# Mutating a minibinder against a Desulfuromonas ComEA family protein

The chemical problem at this site was how to cover a largely hydrophobic surface that also had polar side chains and backbone groups scattered through it. Burying nonpolar surface is generally favorable, but a polar group that loses its water needs a new partner. The target was a ComEA family DNA-binding protein from Desulfuromonas, possibly just one domain of it, and the binder was a 65-residue helical miniprotein. All the structures and outcomes here were computed rather than measured.

Target sequence: MFSVYMVSRLVFREENPPAFFVLQDPGAVVGLGDGFPWQGIRQIDDECSPESVILLTFSESGAAAPFYRGGNTPLVSGELLSLTPLNAEKATLSRSWLPASQRIALSIPLHPDRMALVDWTFLPGIGPKLAERIEADRQKNGDFGSLEALQRVTGIGPKRIESWKIFFE

Starting binder: QFPKEFKNEKEYDEFLDEAIKYVEKYGSKFPLALKFLKWVKKLFNFLYFIEIVIEILEIVEKAAQ

In the starting model, the binder's second helix lay against target Ile104, Ser107, Pro124, Ile166 and Phe167. Its third helix covered target Ser101, Gln102, Ala105, Leu106, Phe122 and Pro124, and reached Phe20. Each mutant was built on, and compared with, the best design so far, called the parent. All mutations were in the binder.

## p.Leu32Gln + p.Glu51Lys

In this binder, p.Leu32Gln + p.Glu51Lys was predicted to reduce binding. Leu32, in helix 2, had rested against target Ile104 and Ser107, while Glu51, in helix 3, had no consistent partner. The mutant could not be placed reliably on the target, so there were no new contacts to compare. A polar amide beside Ile104 was a plausible liability, but the charge reversal could also have contributed. Neither mutation was kept.

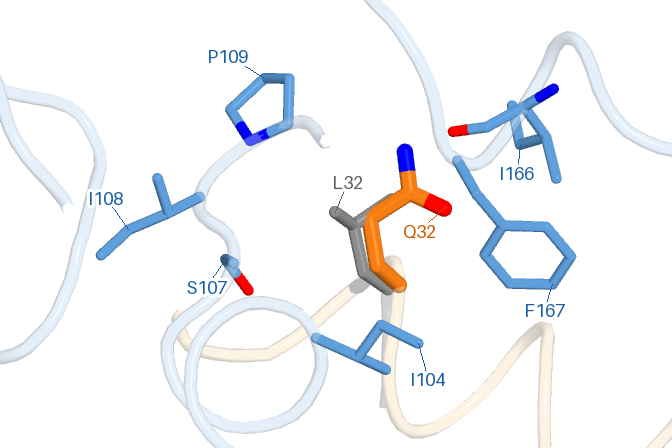
p.Leu32Gln overlaid on the earlier pose near target Ile104 and Ser107, with the old side chain gray, the new one orange and target residues blue. Throughout, dashed lines are the polar contacts of just the one model drawn; the text follows the consensus of the predictions, so the two can differ.

## p.Leu32Met + p.Trp39Phe + p.Ala63Phe

The p.Leu32Met + p.Trp39Phe + p.Ala63Phe variant was predicted to bind far more avidly than the parent. In a shifted pose, Met32 kept target Ile104 and Ser107 and also reached Ile108, Pro109 and Phe167. Phe39, in helix 2, retained target Pro124 and added Phe167. Near the end of helix 3, Phe63 met target Ile41 and Leu106, where alanine had touched Phe20.

Flexible methionine and flat aromatic rings plausibly covered this nonpolar surface more fully, though no single mutation could be credited. This became the parent.

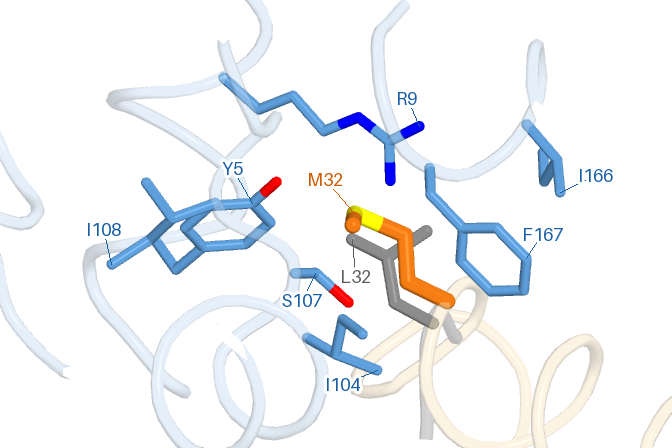
p.Leu32Met with target Ile104, Ser107, Ile108 and Phe167.

## p.Ile59Thr

The p.Ile59Thr variant lost predicted affinity. Like isoleucine, threonine at this helix 3 position touched target Gln102, Ala105 and Leu106, but it probably suited that mostly nonpolar pocket less well, being smaller and carrying a hydroxyl. The pose moved, costing Met32 its contacts with target Ile108 and Pro109, and Glu55 its hydrogen bond to target Gln102. Binder Ala33 gained a backbone hydrogen bond to target Ile104 and contact with Ala105, apparently too little to compensate. Ile59 stayed.

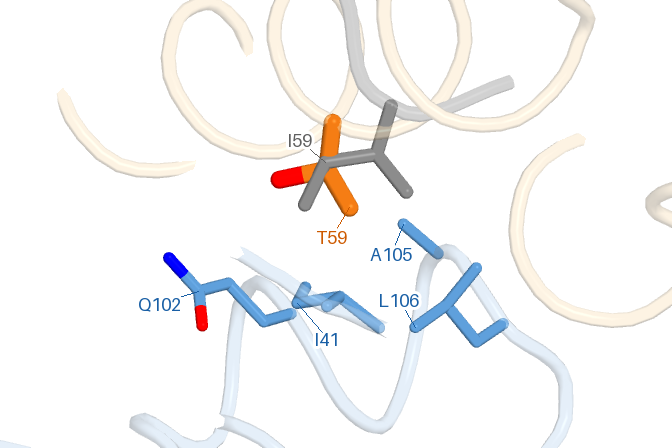
p.Ile59Thr with target Ile41, Gln102, Ala105 and Leu106.

## p.Glu55Ala

My guess, going by the prediction, was that p.Glu55Ala greatly weakened binding. From helix 3, Glu55 had hydrogen-bonded to target Ser101 and Gln102, whereas alanine only grazed Ser101. As the pose shifted, Ile52 picked up target Ser101 and Met32 lost target Pro109. The likely cost was removing the carboxylate that had paired with both polar target residues. The parent stood.

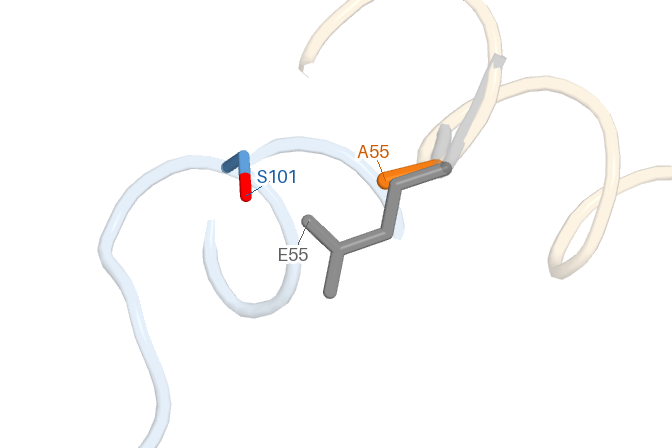
p.Glu55Ala beside target Ser101, with the old binder overlaid on the new pose.

## p.Ile52Pro + p.Ile56Val + p.Ile59Thr

Were the binder to take on p.Ile52Pro + p.Ile56Val + p.Ile59Thr, the predicted result would be a large loss of binding. All three helix 3 positions kept their target partners: Phe122 for Pro52, Ser101 and Ala105 for Val56, and Gln102, Ala105 and Leu106 for Thr59. The pose shifted, however, and despite some new contacts, Glu55 lost its bond to target Gln102, Phe49 left target Phe122 and Met32 left target Pro109. Thr59 had already been unfavorable alone, but the blame could not be divided here. The set was dropped.

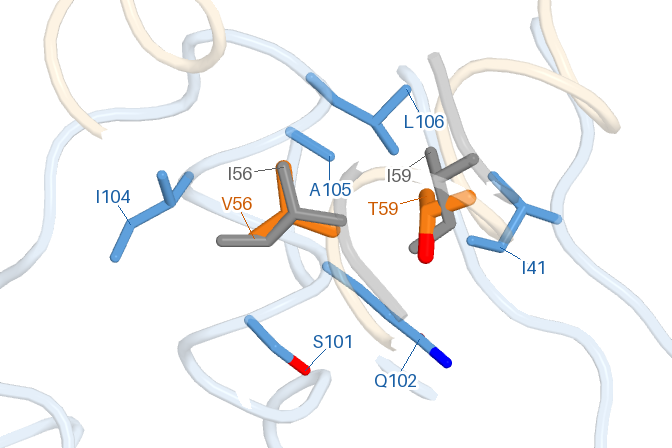
p.Ile59Thr and p.Ile56Val with target Ser101, Gln102, Ile104, Ala105 and Leu106.

## p.Leu43Tyr

In this binder, p.Leu43Tyr reduced predicted binding. Leu43, in the loop after helix 2, had leaned on target Pro124, but tyrosine found no lasting contact. Phe49 also lost target Phe122, although Tyr48 gained a hydrogen bond to the backbone of target Thr121 and Ile59 reached target Ile41. The bulkier ring seemingly could not occupy leucine's place, and Leu43 was retained.

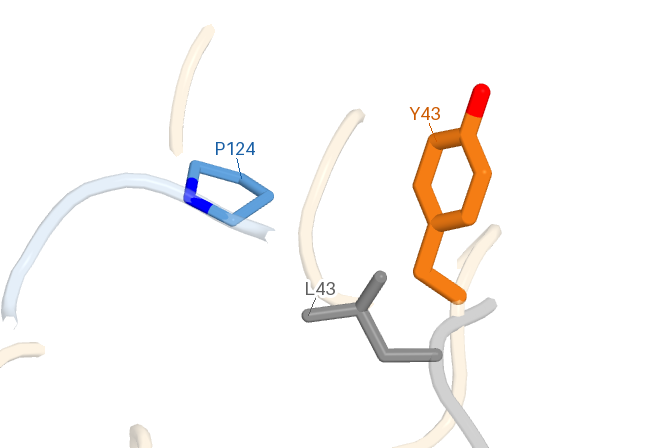
p.Leu43Tyr near target Pro124.

## p.Lys29Arg + p.Phe36Tyr

The p.Lys29Arg + p.Phe36Tyr variant was expected to bind more avidly than the parent. Loop residue 29 only brushed target Ser107, as either lysine or arginine. In helix 2, Tyr36 preserved the ring's packing against target Ile104 and Phe167 and added a hydrogen bond to the backbone of target Phe122. The Ala33 backbone bond to target Ile104 also appeared.

A hydroxyl that satisfied a backbone group without sacrificing packing was an attractive explanation, although Tyr36 was not tested alone. Both mutations were carried forward.

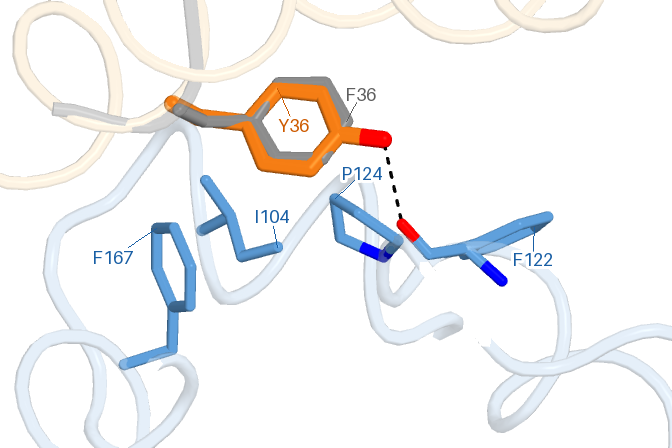
p.Phe36Tyr with target Ile104, Phe122, Pro124 and Phe167.

## p.Ile52Pro

The p.Ile52Pro variant gained predicted affinity. Isoleucine had touched target Ser101 and Phe122, while proline kept only Phe122. Pro31 also lost target Ser107, and the Ala33 backbone bond disappeared, so the contacts did not explain the gain. Proline is often tolerated near the start of a helix and may have helped set the local geometry of helix 3. This became the parent, suggesting that the earlier triple mutant had suffered from its other two mutations.

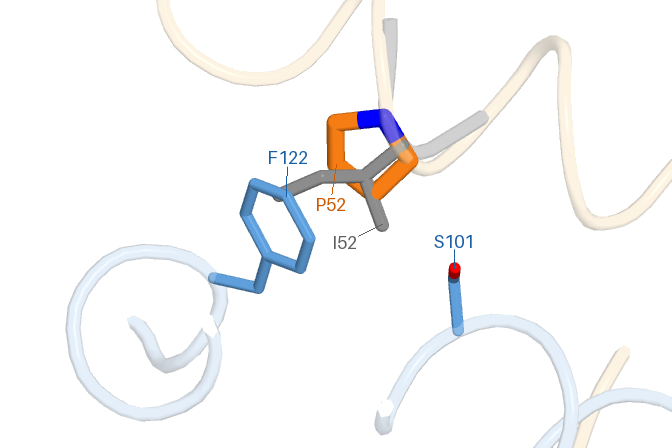
p.Ile52Pro with target Ser101 and Phe122, with the old binder overlaid on the new pose.

## p.Ile56Val

My reading of the prediction was that p.Ile56Val sharply weakened binding. Ile56 had spanned target Ser101, Ile104 and Ala105. Valine, one carbon smaller, no longer reached Ile104, while Phe39 gained target Ser163. Because the two side chains are otherwise so alike, a poorer fit against the target helix was the likeliest cause. Ile56 stayed.

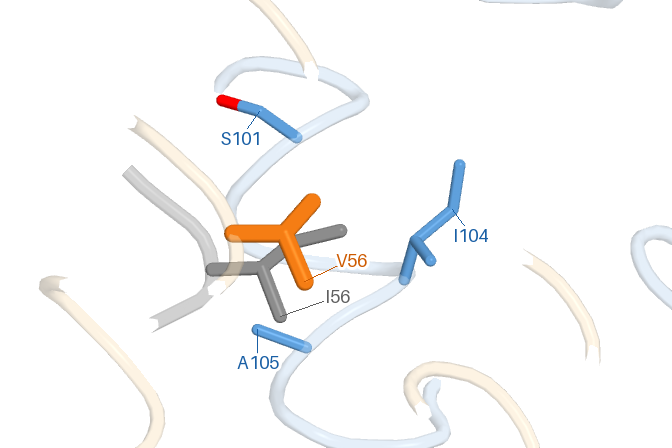
p.Ile56Val with target Ser101, Ile104 and Ala105.

## p.Phe49Met + p.Glu55Ala + p.Ile56Val

With p.Phe49Met + p.Glu55Ala + p.Ile56Val, the expected result was a large loss of binding. Phe49, early in helix 3, had covered target Phe122 and Pro124, which methionine hardly reached. Ala55 touched target Phe122 but gave up both hydrogen bonds. Val56 kept all three partners this time, including target Ile104, so any penalty from valine involved more than losing that contact. Ala55 and Val56 had each been costly alone, leaving methionine's share unclear. None was kept.

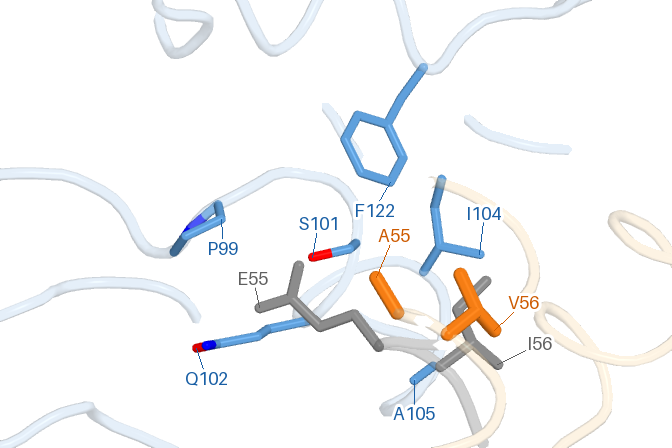
p.Ile56Val and p.Glu55Ala with target Ser101, Gln102, Ile104, Ala105 and Phe122.

## p.Lys35Met + p.Pro52Ala + p.Glu55Leu

In this binder, p.Lys35Met + p.Pro52Ala + p.Glu55Leu was predicted to cut binding severely. Met35, in helix 2, touched target Ile166 as lysine had. Ala52 left target Phe122 and only skimmed Ser101, and Ile56 lost target Ile104. Leu55 made slight contact with target Ser101 and Gln102 but could not hydrogen-bond to them. That fitted a need for polar chemistry at 55, though the mutations were not separated. The parent was unchanged.

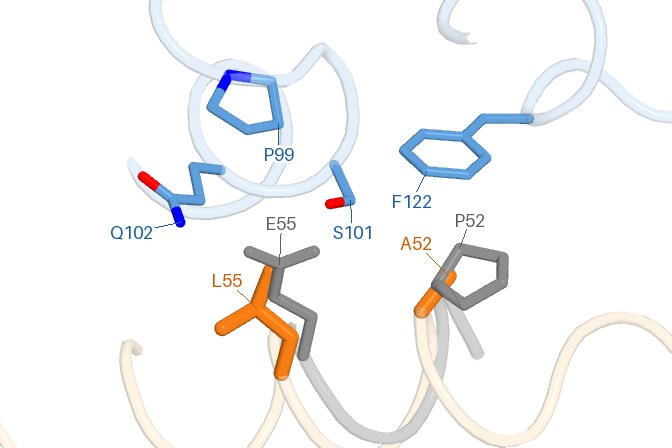
p.Glu55Leu and p.Pro52Ala with target Pro99, Ser101, Gln102 and Phe122.

## p.Phe6Val + p.Ile56Val

The p.Phe6Val + p.Ile56Val variant was predicted to bind far less avidly than the parent. Loop residue 6 had no regular target contact in either form. Val56 kept target Ala105 but traded Ser101 and Ile104 for Phe122, and extra packing by Tyr36 and Phe39 did not make up the difference. Val56 alone could have accounted for this, although removing Phe6 might also have disturbed the binder's fold. Both were discarded.

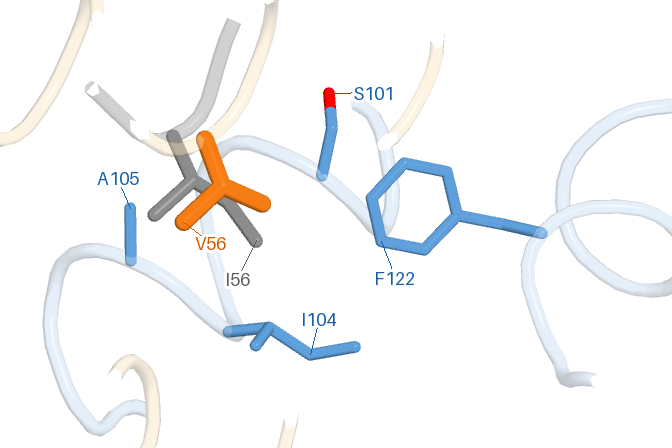
p.Ile56Val with target Ser101, Ile104, Ala105 and Phe122.

## p.Tyr26Lys + p.Ser28Leu + p.Tyr36Leu

The p.Tyr26Lys + p.Ser28Leu + p.Tyr36Leu variant lost much of its predicted affinity. Position 26, in helix 1, and loop position 28 had no steady partners before or after. Leu36 packed against target Ile104, Phe122 and Phe167 but could not make tyrosine's backbone hydrogen bond. Ile56 also lost target Ile104, and Glu55 no longer packed against target Ser101. Losing the ring and hydroxyl at 36 probably mattered, but the other mutations could not be excluded. The parent stood.

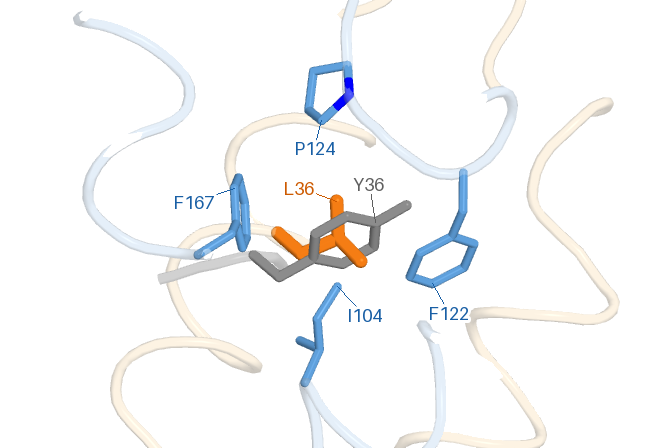
p.Tyr36Leu with target Ile104, Phe122, Pro124 and Phe167.

## p.Phe49Thr + p.Ala64Phe + p.Gln65Asn

My guess from the modelling was that p.Phe49Thr + p.Ala64Phe + p.Gln65Asn greatly weakened binding. Thr49 kept target Pro124 but lost Phe122, and the two C-terminal positions remained without stable contacts. The pose slid, bringing Tyr48 onto target Gly127 and Pro128 while Ile56 left target Ile104 and Ile59 left target Leu106. A small polar residue at 49 may have been unable to anchor helix 3, though it was not tested alone. The set was dropped.

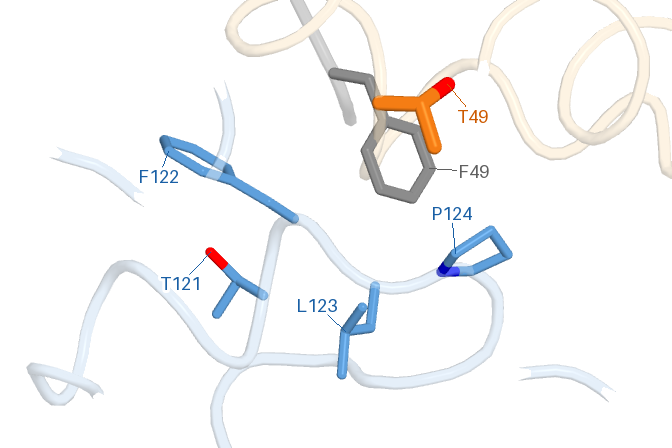
p.Phe49Thr with target Thr121, Phe122, Leu123 and Pro124.

## p.Tyr26Leu

Were the binder to take on p.Tyr26Leu, the modelled result would be a loss of binding. Neither side chain engaged the target consistently, so the contacts offered no explanation. Tyr26 may have supported the binder's own structure, which would also fit the earlier result with Lys26. It was retained.

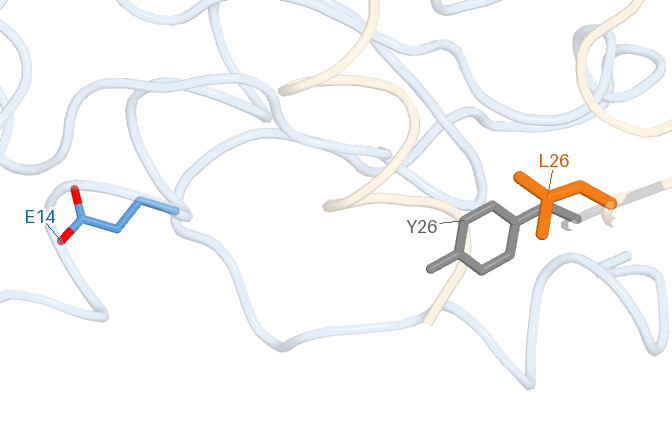
p.Tyr26Leu with target Glu14.

## p.Ser28Asp

In this binder, p.Ser28Asp left predicted binding about the same. Neither serine nor aspartate had a steady target partner, though Pro31 regained target Ser107. The loop presumably left the new charge in solvent. The mutation was not carried forward.

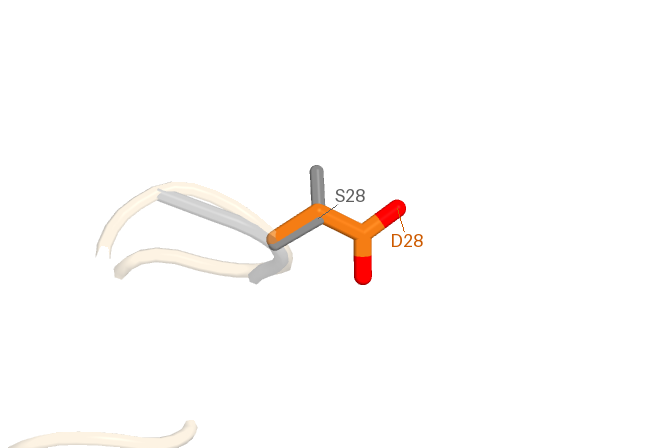
p.Ser28Asp, with no target residue close enough to draw.

## What the predictions favored

The best design carried p.Lys29Arg + p.Leu32Met + p.Phe36Tyr + p.Trp39Phe + p.Ile52Pro + p.Ala63Phe. It had a confidently modelled interface and was predicted to bind far better than the start.

Final binder: QFPKEFKNEKEYDEFLDEAIKYVEKYGSRFPMALKYLKFVKKLFNFLYFIEPVIEILEIVEKFAQ

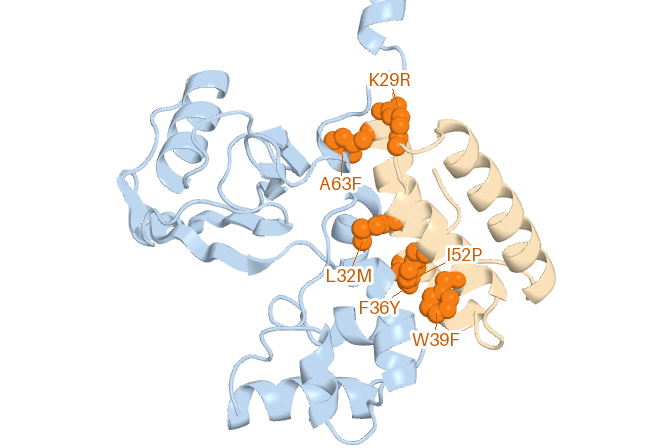
The final complex, with the target pale blue, the binder pale orange and side chains that differ from the start as orange spheres.

The predictions favored broad nonpolar coverage with a few well-placed hydrogen bonds. On binder helix 2, that meant flexible Met32 over target Ile104, Ile108 and Phe167, Phe39 against target Pro124 and Phe167, and Tyr36 combining ring packing with a bond to the target Phe122 backbone. Each arrived with other mutations, so their separate contributions remained uncertain. Lys35 covered target Ile166, and in the following loop Leu43 suited target Pro124 better than tyrosine did.

On helix 3, the models favored aromatic Phe49 and compact Pro52 at target Phe122, a carboxylate at 55 for target Ser101 and Gln102, and full-sized isoleucines at 56 and 59 around target Ala105. Phe63 extended the patch to target Ile41 and Leu106.

The clearest things to avoid, on these predictions, were removing Glu55's hydrogen bonds, shortening Ile56, putting threonine at 59 and replacing Tyr26 despite its lack of steady contact. With less certainty, the models also argued against glutamine at 32 and against giving up the aromatic rings at 36 and 49.